Biochemist: A helical lysine, cradled by a heavy-chain loop, stands out at this site on a DUF86 domain-containing protein. The binder is an antibody Fv, numbered sequentially along each chain.

Target: MIDKEKIKNKIAIIKENLSELEKMKSLTLKDLSCNLRDLAAAKYFIRTSIEAMIDIGSHIIAKNLLGVPSTNVEIMITLAEKEVIPHSHLDTYVKMVKYRNRLTHFYSKVEPEEIYEIIQNHLSDFESFIQDILLYLDKISA

Starting Fv: VH: EVQLVESGGGLVQPKGSLKLSCAASGFTSDSYWENWVRQAPGKGLEWVARILDKVFDSVTYYADSVKDRFTISRDDSQSMLYLQMNNLKTEDTAMYYCVRNAFKYWGQGTSVTVSS VL: DIQMTQSPASLSASVGETVTITCRASGNVGIYLAWFQQKQGKSPQLLVYNANKLADGVPSRFSGSGSGTQYSLKINSLQPEDFGSYYCQHYGLSSSTFGGGTKLEIK

Backbone model:
Amino acid sequence: MIDKEKIKNKIAIIKENLSELEKMKSLTLKDLSCNLRDLAAAKYFIRTSIEAMIDIGSHIIAKNLLGVPSTNVEIMITLAEKEVIPHSHLDTYVKMVKYRNRLTHFYSKVEPEEIYEIIQNHLSDFESFIQDILLYLDKISA
Amino acid sequence: EVQLVESGGGLVQPKGSLKLSCAASGFTSDSYWENWVRQAPGKGLEWVARILDKVFDSVTYYADSVKDRFTISRDDSQSMLYLQMNNLKTEDTAMYYCVRNAFKYWGQGTSVTVSS
Amino acid sequence: DIQMTQSPASLSASVGETVTITCRASGNVGIYLAWFQQKQGKSPQLLVYNANKLADGVPSRFSGSGSGTQYSLKINSLQPEDFGSYYCQHYGLSSSTFGGGTKLEIK
């Protein structure tokens, strides 16, 4: 049985991180490149938000016996196959999961330009995932 | 066996107020999102308002046409959904439906007429 | 808010015919599209959710299709009980929008 409180708590983490990332939209690329604390904070907020997405997906798959994915990418694929998320969103969420791996395993090679691009242009992808999950939860709550 | 029954409709004058109720029975939990949908005579369907379950803090959403005039609320202990309608206008005349679970369950509706 | 343009507004067809009703959204609605049937004097009934999934108990002669902004409901081999009005609906978290409806009448 899906634990809605657990999912709510993970969503709250994402929303809190998005609030901080939205404030960072006012930073220029130079500001971000020249301030190690701001850059580290942005990387942290992005990474932990994607981890929360993965945790939500893993929880849904496990509690609904939807499969046994072996990778975080396979979690997103399974969510799309079981129509927890729309197939049209799958490529975006896969890219996000792969980017979390980059932030973890290639941290020093992540350029400030990459983080700046995400802050300016891709925060809505987190909101889309939240909406997908919430609409799924409404649908199955019969 | 599941049932939604609306009540509280009637004739009311413009700028008046009316409170609609919806009694739910046969449902196994309170983990539902609930909606009001209305249909003016001879017209199509219009979504009015939504309230989320307690896990999501009973957050409310409203159509622009009713925002600041209507208030949706719920009482899970009595299995009741409410719609408080204030400052009523003639364009609010409609059949009002109580709707649950991603629009899967509908009541039979209660009629509201706003006329002098 | 997303606007839903439904066509045709009315349609006449004979028992046994196949009909198609369309909905166009003012923006991309993805899978968050539903279809409802409403018989005269009755509450609406969910036919299709998530663009192409039949609700429980809905005959297989009904099918939904489409993606992005263009969606269709197809009714194969019309039966006498299929008369009534049909509505498309976009549903999101904070709002929901119905199409204007299609009245299906028998010839």

Structural biologist: That is target Lys8. All structures and binding changes here are computational predictions, not observations.

Biochemist: What does heavy Ala102→Asn do?

Structural biologist: This CDR-H3 alanine grazes target Asp138 and Lys139. The mutation brings a large predicted loss. No reliable pose emerges, perhaps because a bigger side chain lacks room.

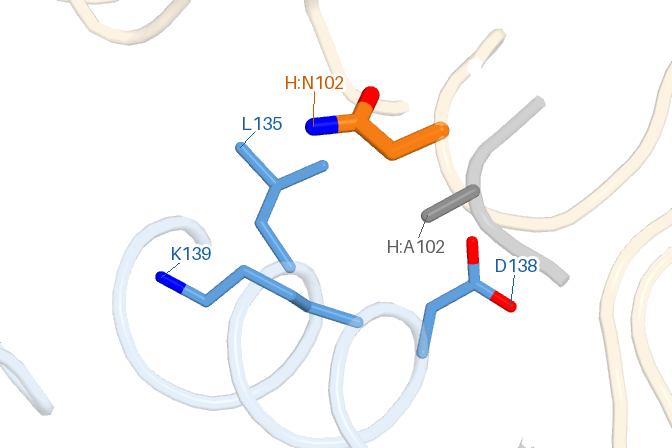
Heavy Ala102→Asn, with the old side chain gray, the new one orange, and target Leu135, Asp138 and Lys139 blue. Dashes in these pictures mark polar contacts in a single prediction; some don't hold up in repeat predictions, and the text doesn't count them.

Biochemist: And heavy Asp53→Ile?

Structural biologist: The aspartate, in CDR-H2, forms a salt bridge with target Lys4. The predicted loss is large. The variant cannot be placed with confidence, plausibly because isoleucine offers the lysine no countercharge.

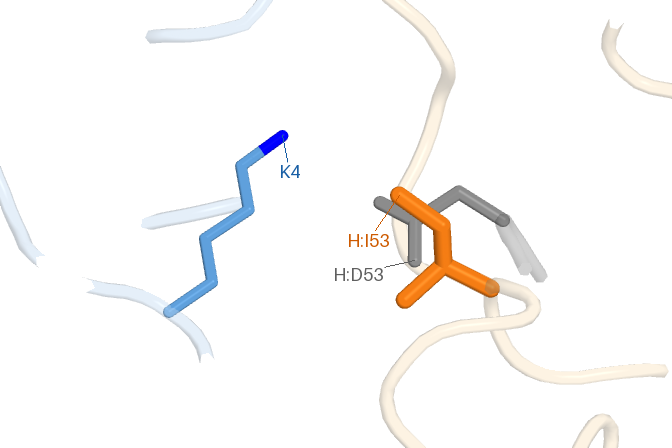
Heavy Asp53→Ile beside target Lys4.

Biochemist: What about light Gly30→Asp?

Structural biologist: This CDR-L1 glycine has no lasting target contact. A predicted gain makes the variant our incumbent, the best design so far and the base for further mutations. Aspartate rests against target His89 and hydrogen-bonds to it, probably extending the interface.

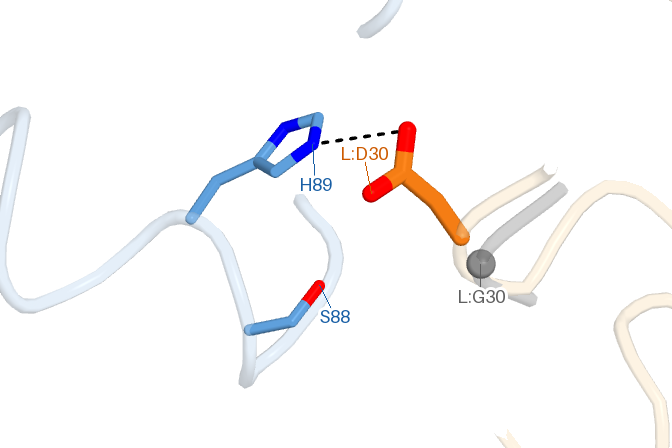
Light Gly30→Asp near target Ser88 and His89.

Biochemist: How does light Leu93→Phe fare?

Structural biologist: The CDR-L3 leucine lies against target Leu134 and makes a backbone hydrogen bond to target Gln131. It comes out as a predicted loss. That bond survives, but the Leu134 contact goes and the pose shifts. Heavy Ser31 and Tyr32 gain contacts while heavy Asp53 loses its salt bridge, suggesting that fitting the ring disturbs distant interactions.

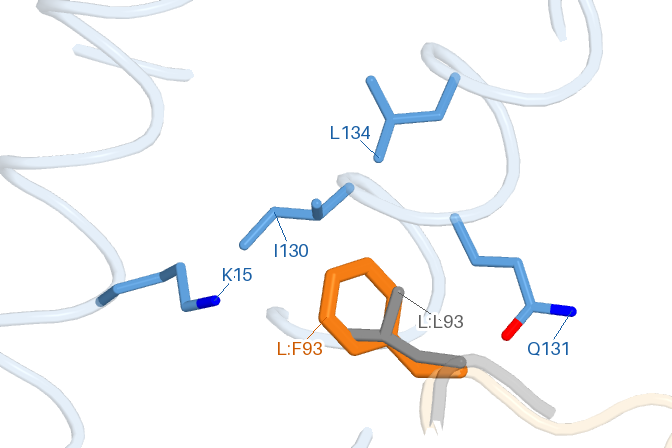
Light Leu93→Phe near target Gln131 and Leu134, with the old binder overlaid on the new pose.

Biochemist: And light Lys53→Arg?

Structural biologist: This CDR-L2 lysine touches target Glu83 and pairs with its charge. Predicted binding is essentially unchanged, so the incumbent stays. Arginine keeps the salt bridge, so either positive side chain seems adequate.

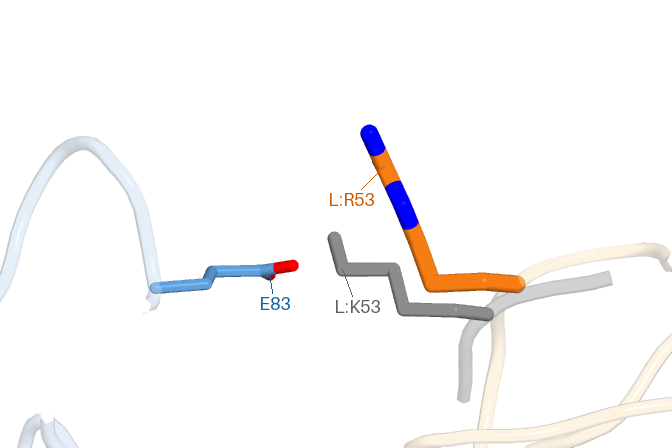
Light Lys53→Arg beside target Glu83.

Biochemist: What happens with light Asp30→Met?

Structural biologist: The aspartate contacts and hydrogen-bonds to target His89. Replacing it gives a predicted loss. Methionine still touches the histidine but lacks the hydrogen bond, suggesting that the polar interaction matters.

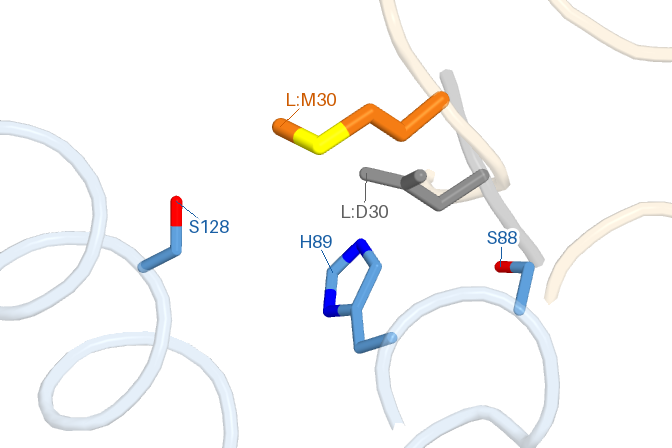
Light Asp30→Met near target Ser88, His89 and Ser128.

Biochemist: And heavy Asp53→Trp?

Structural biologist: This replaces the salt-bridge partner of target Lys4. A large predicted loss follows, with no dependable pose. Like isoleucine, tryptophan is uncharged, and its bulk may add trouble.

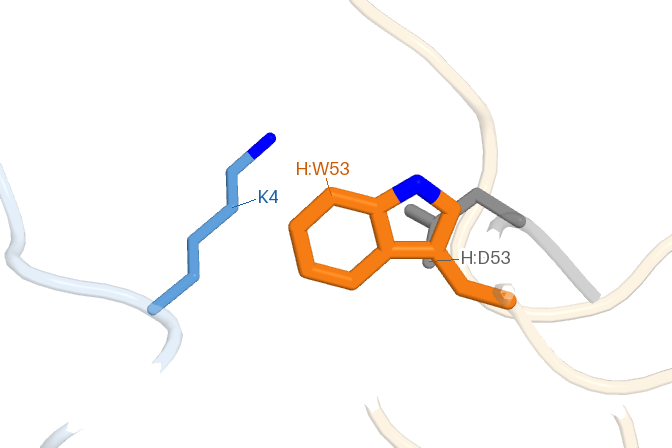
Heavy Asp53→Trp beside target Lys4.

Biochemist: What of heavy Phe56→Asp?

Structural biologist: The CDR-H2 ring nestles against target Lys8, Leu134 and Leu137. The variant suffers a large predicted loss. Its pose is uncertain, but a small charged group probably cannot replace a ring covering leucines, even with a lysine nearby.

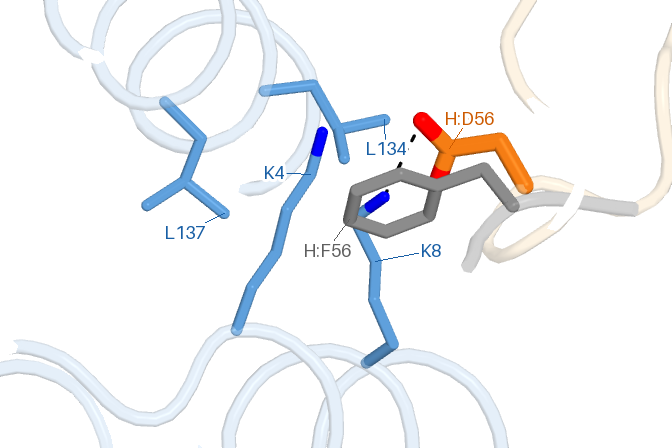
Heavy Phe56→Asp among target Lys4, Lys8, Leu134 and Leu137.

Biochemist: How about heavy Tyr32→Arg, heavy Trp33→Arg and light Lys53→Arg together?

Structural biologist: In CDR-H1, the tyrosine touches target Ser141, and the tryptophan covers target Leu134 and Asp138. The lysine pairs with target Glu83. The combination is a predicted loss. Heavy Arg32 only brushes the serine, heavy Arg33 keeps its neighbours and hydrogen-bonds to the leucine's backbone, and light Arg53 retains the salt bridge. Since the light mutation is neutral alone, suspicion falls on the heavy pair, though neither is isolated.

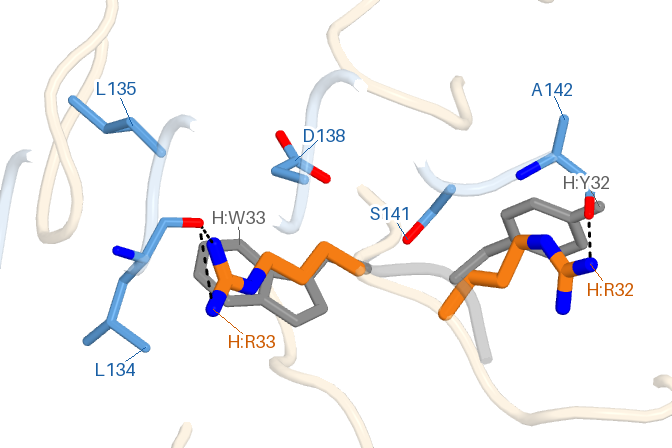
Heavy Tyr32→Arg and Trp33→Arg near target Leu134, Asp138 and Ser141.

Biochemist: And heavy Asn101→Lys, heavy Lys104→Leu and light Asp30→Asn?

Structural biologist: In CDR-H3, Asn101 hydrogen-bonds to the backbone of target Ser141, while Lys104 has no steady partner. Light Asp30 engages target His89. Together they produce a predicted loss. Heavy Lys101 meets target Lys139, heavy Leu104 remains unengaged, and light Asn30 hydrogen-bonds to target His89 and Ser128. The neighbouring lysines might repel, but no single mutation can be blamed.

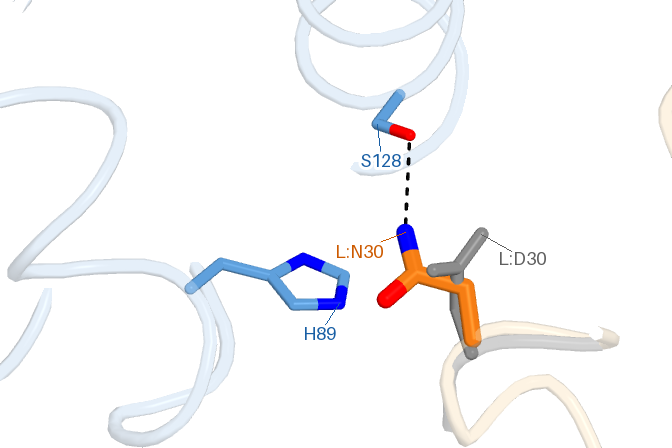
Light Asp30→Asn near target His89 and Ser128, with the old binder overlaid on the new pose.

Biochemist: What does light Tyr91→Phe do?

Structural biologist: This CDR-L3 tyrosine just reaches target Leu135. Removing its hydroxyl yields a predicted gain and a new incumbent. Phenylalanine's contact is similarly faint, while light Asp30 moves from target His89 to touch target Pro86 and hydrogen-bond with target Ser88. The local contacts do not explain the gain.

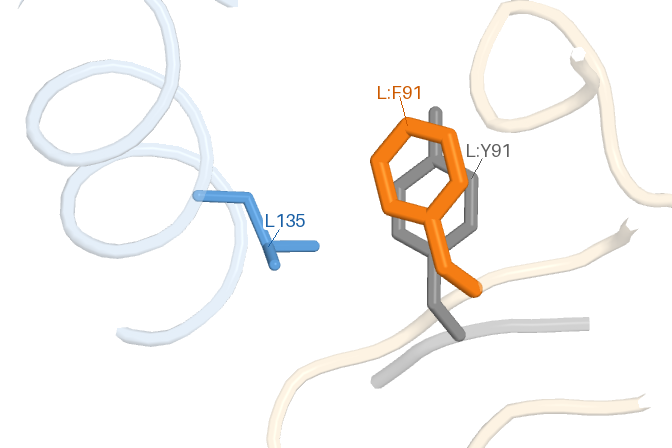
Light Tyr91→Phe beside target Leu135.

Biochemist: What about heavy Asp53→Glu, heavy Asn101→Arg and light Asp30→Met?

Structural biologist: Their respective target partners are Lys4, then Ser141 and Ala142, then Pro86 and Ser88. Here the predicted loss is large. Glutamate preserves the salt bridge and arginine keeps the same neighbours, but methionine trades the Ser88 hydrogen bonds for contact with target His89. Methionine probably contributes, given its loss alone, although the longer heavy side chains may also cost something.

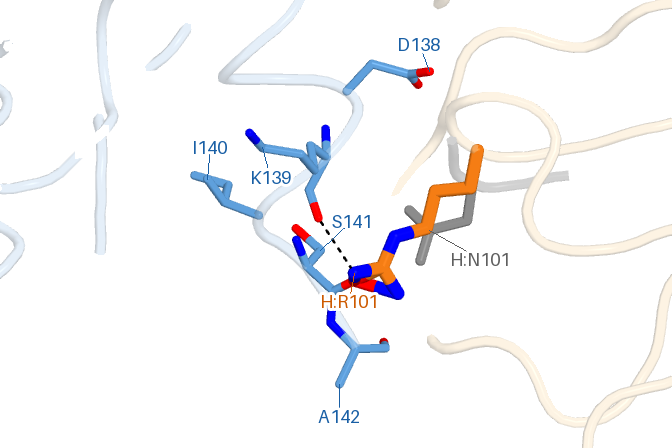
Heavy Asn101→Arg near target Asp138 through Ala142.

Biochemist: And light Asp30→Pro?

Structural biologist: The aspartate leans on target Pro86 and hydrogen-bonds to target Ser88. The result is a large predicted loss. Proline makes no persistent target contact; its side chain cannot form those bonds and may also distort the loop.

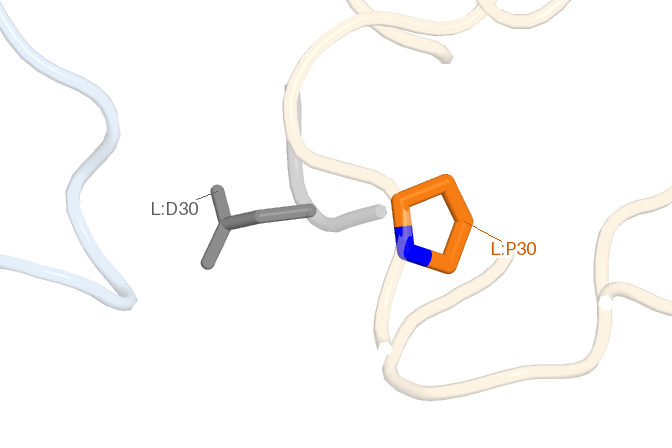
Light Asp30→Pro, with the old binder overlaid on the new pose.

Biochemist: How does heavy Trp33→Phe fare?

Structural biologist: Tryptophan sits against target Leu134 and Asp138. The variant shows a predicted gain and becomes the incumbent. Phenylalanine retains that packing and adds a backbone hydrogen bond to Asp138, perhaps because the smaller ring lets the loop settle closer.

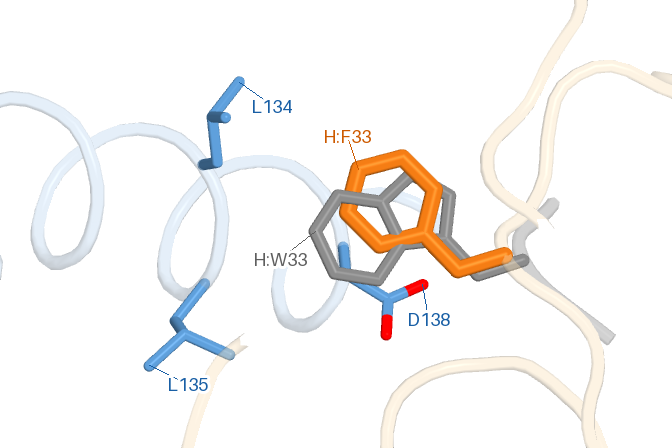
Heavy Trp33→Phe near target Leu134, Leu135 and Asp138.

Biochemist: And heavy Val55→Thr, heavy Asn101→Ala and light Leu33→Phe?

Structural biologist: The CDR-H2 valine touches target Lys4, Glu5 and Lys8, with a backbone hydrogen bond to Lys8. The asparagine hydrogen-bonds to target Ser141, and the CDR-L1 leucine has no regular target contact. With a predicted gain, this variant replaces the incumbent. Threonine keeps valine's contacts except Glu5, alanine rests on target Ala142, and light Phe33 stays off the target. Several hydrogen bonds disappear, including that of heavy Phe33, so the contacts offer no clear explanation, and credit belongs to the set.

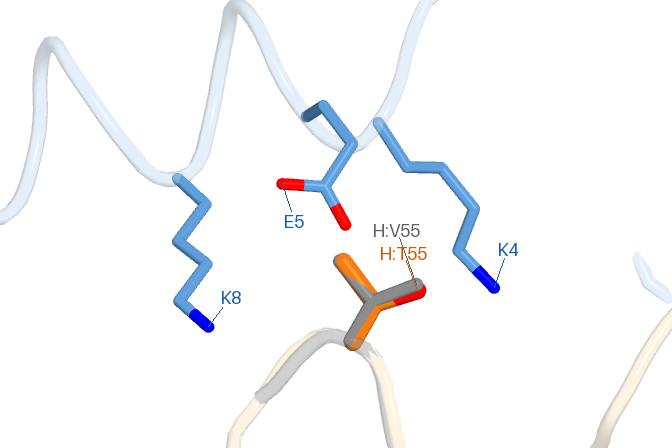
Heavy Val55→Thr near target Lys4, Glu5 and Lys8.

Biochemist: Which design is best overall?

Structural biologist: That incumbent, with a confidently modelled interface and a large predicted gain over the start. It carries heavy Trp33→Phe, Val55→Thr and Asn101→Ala, plus light Gly30→Asp, Leu33→Phe and Tyr91→Phe.

Final Fv: VH: EVQLVESGGGLVQPKGSLKLSCAASGFTSDSYFENWVRQAPGKGLEWVARILDKTFDSVTYYADSVKDRFTISRDDSQSMLYLQMNNLKTEDTAMYYCVRAAFKYWGQGTSVTVSS VL: DIQMTQSPASLSASVGETVTITCRASGNVDIYFAWFQQKQGKSPQLLVYNANKLADGVPSRFSGSGSGTQYSLKINSLQPEDFGSYYCQHFGLSSSTFGGGTKLEIK

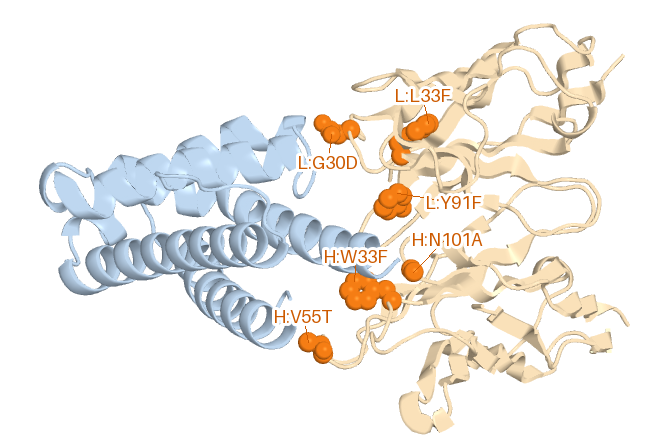
The final complex, with the target pale blue, the binder pale orange and the changed side chains as orange spheres.

Biochemist: So what does this target want from a binder?

Structural biologist: The predictions favor nonpolar packing around target Leu134, supplied by heavy Phe33, heavy Phe56 and light Leu93, with light Phe91 beside target Leu135. Around that patch, they favor aspartate at heavy 53 for target Lys4, and at light 30 for hydrogen bonds to the target's Ser88 region. Lysine or arginine at light 53 suits target Glu83. Heavy Asp57 pairs with target Lys8 and light Tyr32 bonds to target Asp132, though neither is varied.

Alanine is favored at heavy 102 and, on evidence from combinations only, at heavy 101. The predictions argue against hydrophobic replacements for heavy Asp53 or light Asp30, a ring at light 93, and swapping the heavy chain's contacting aromatics for charged residues.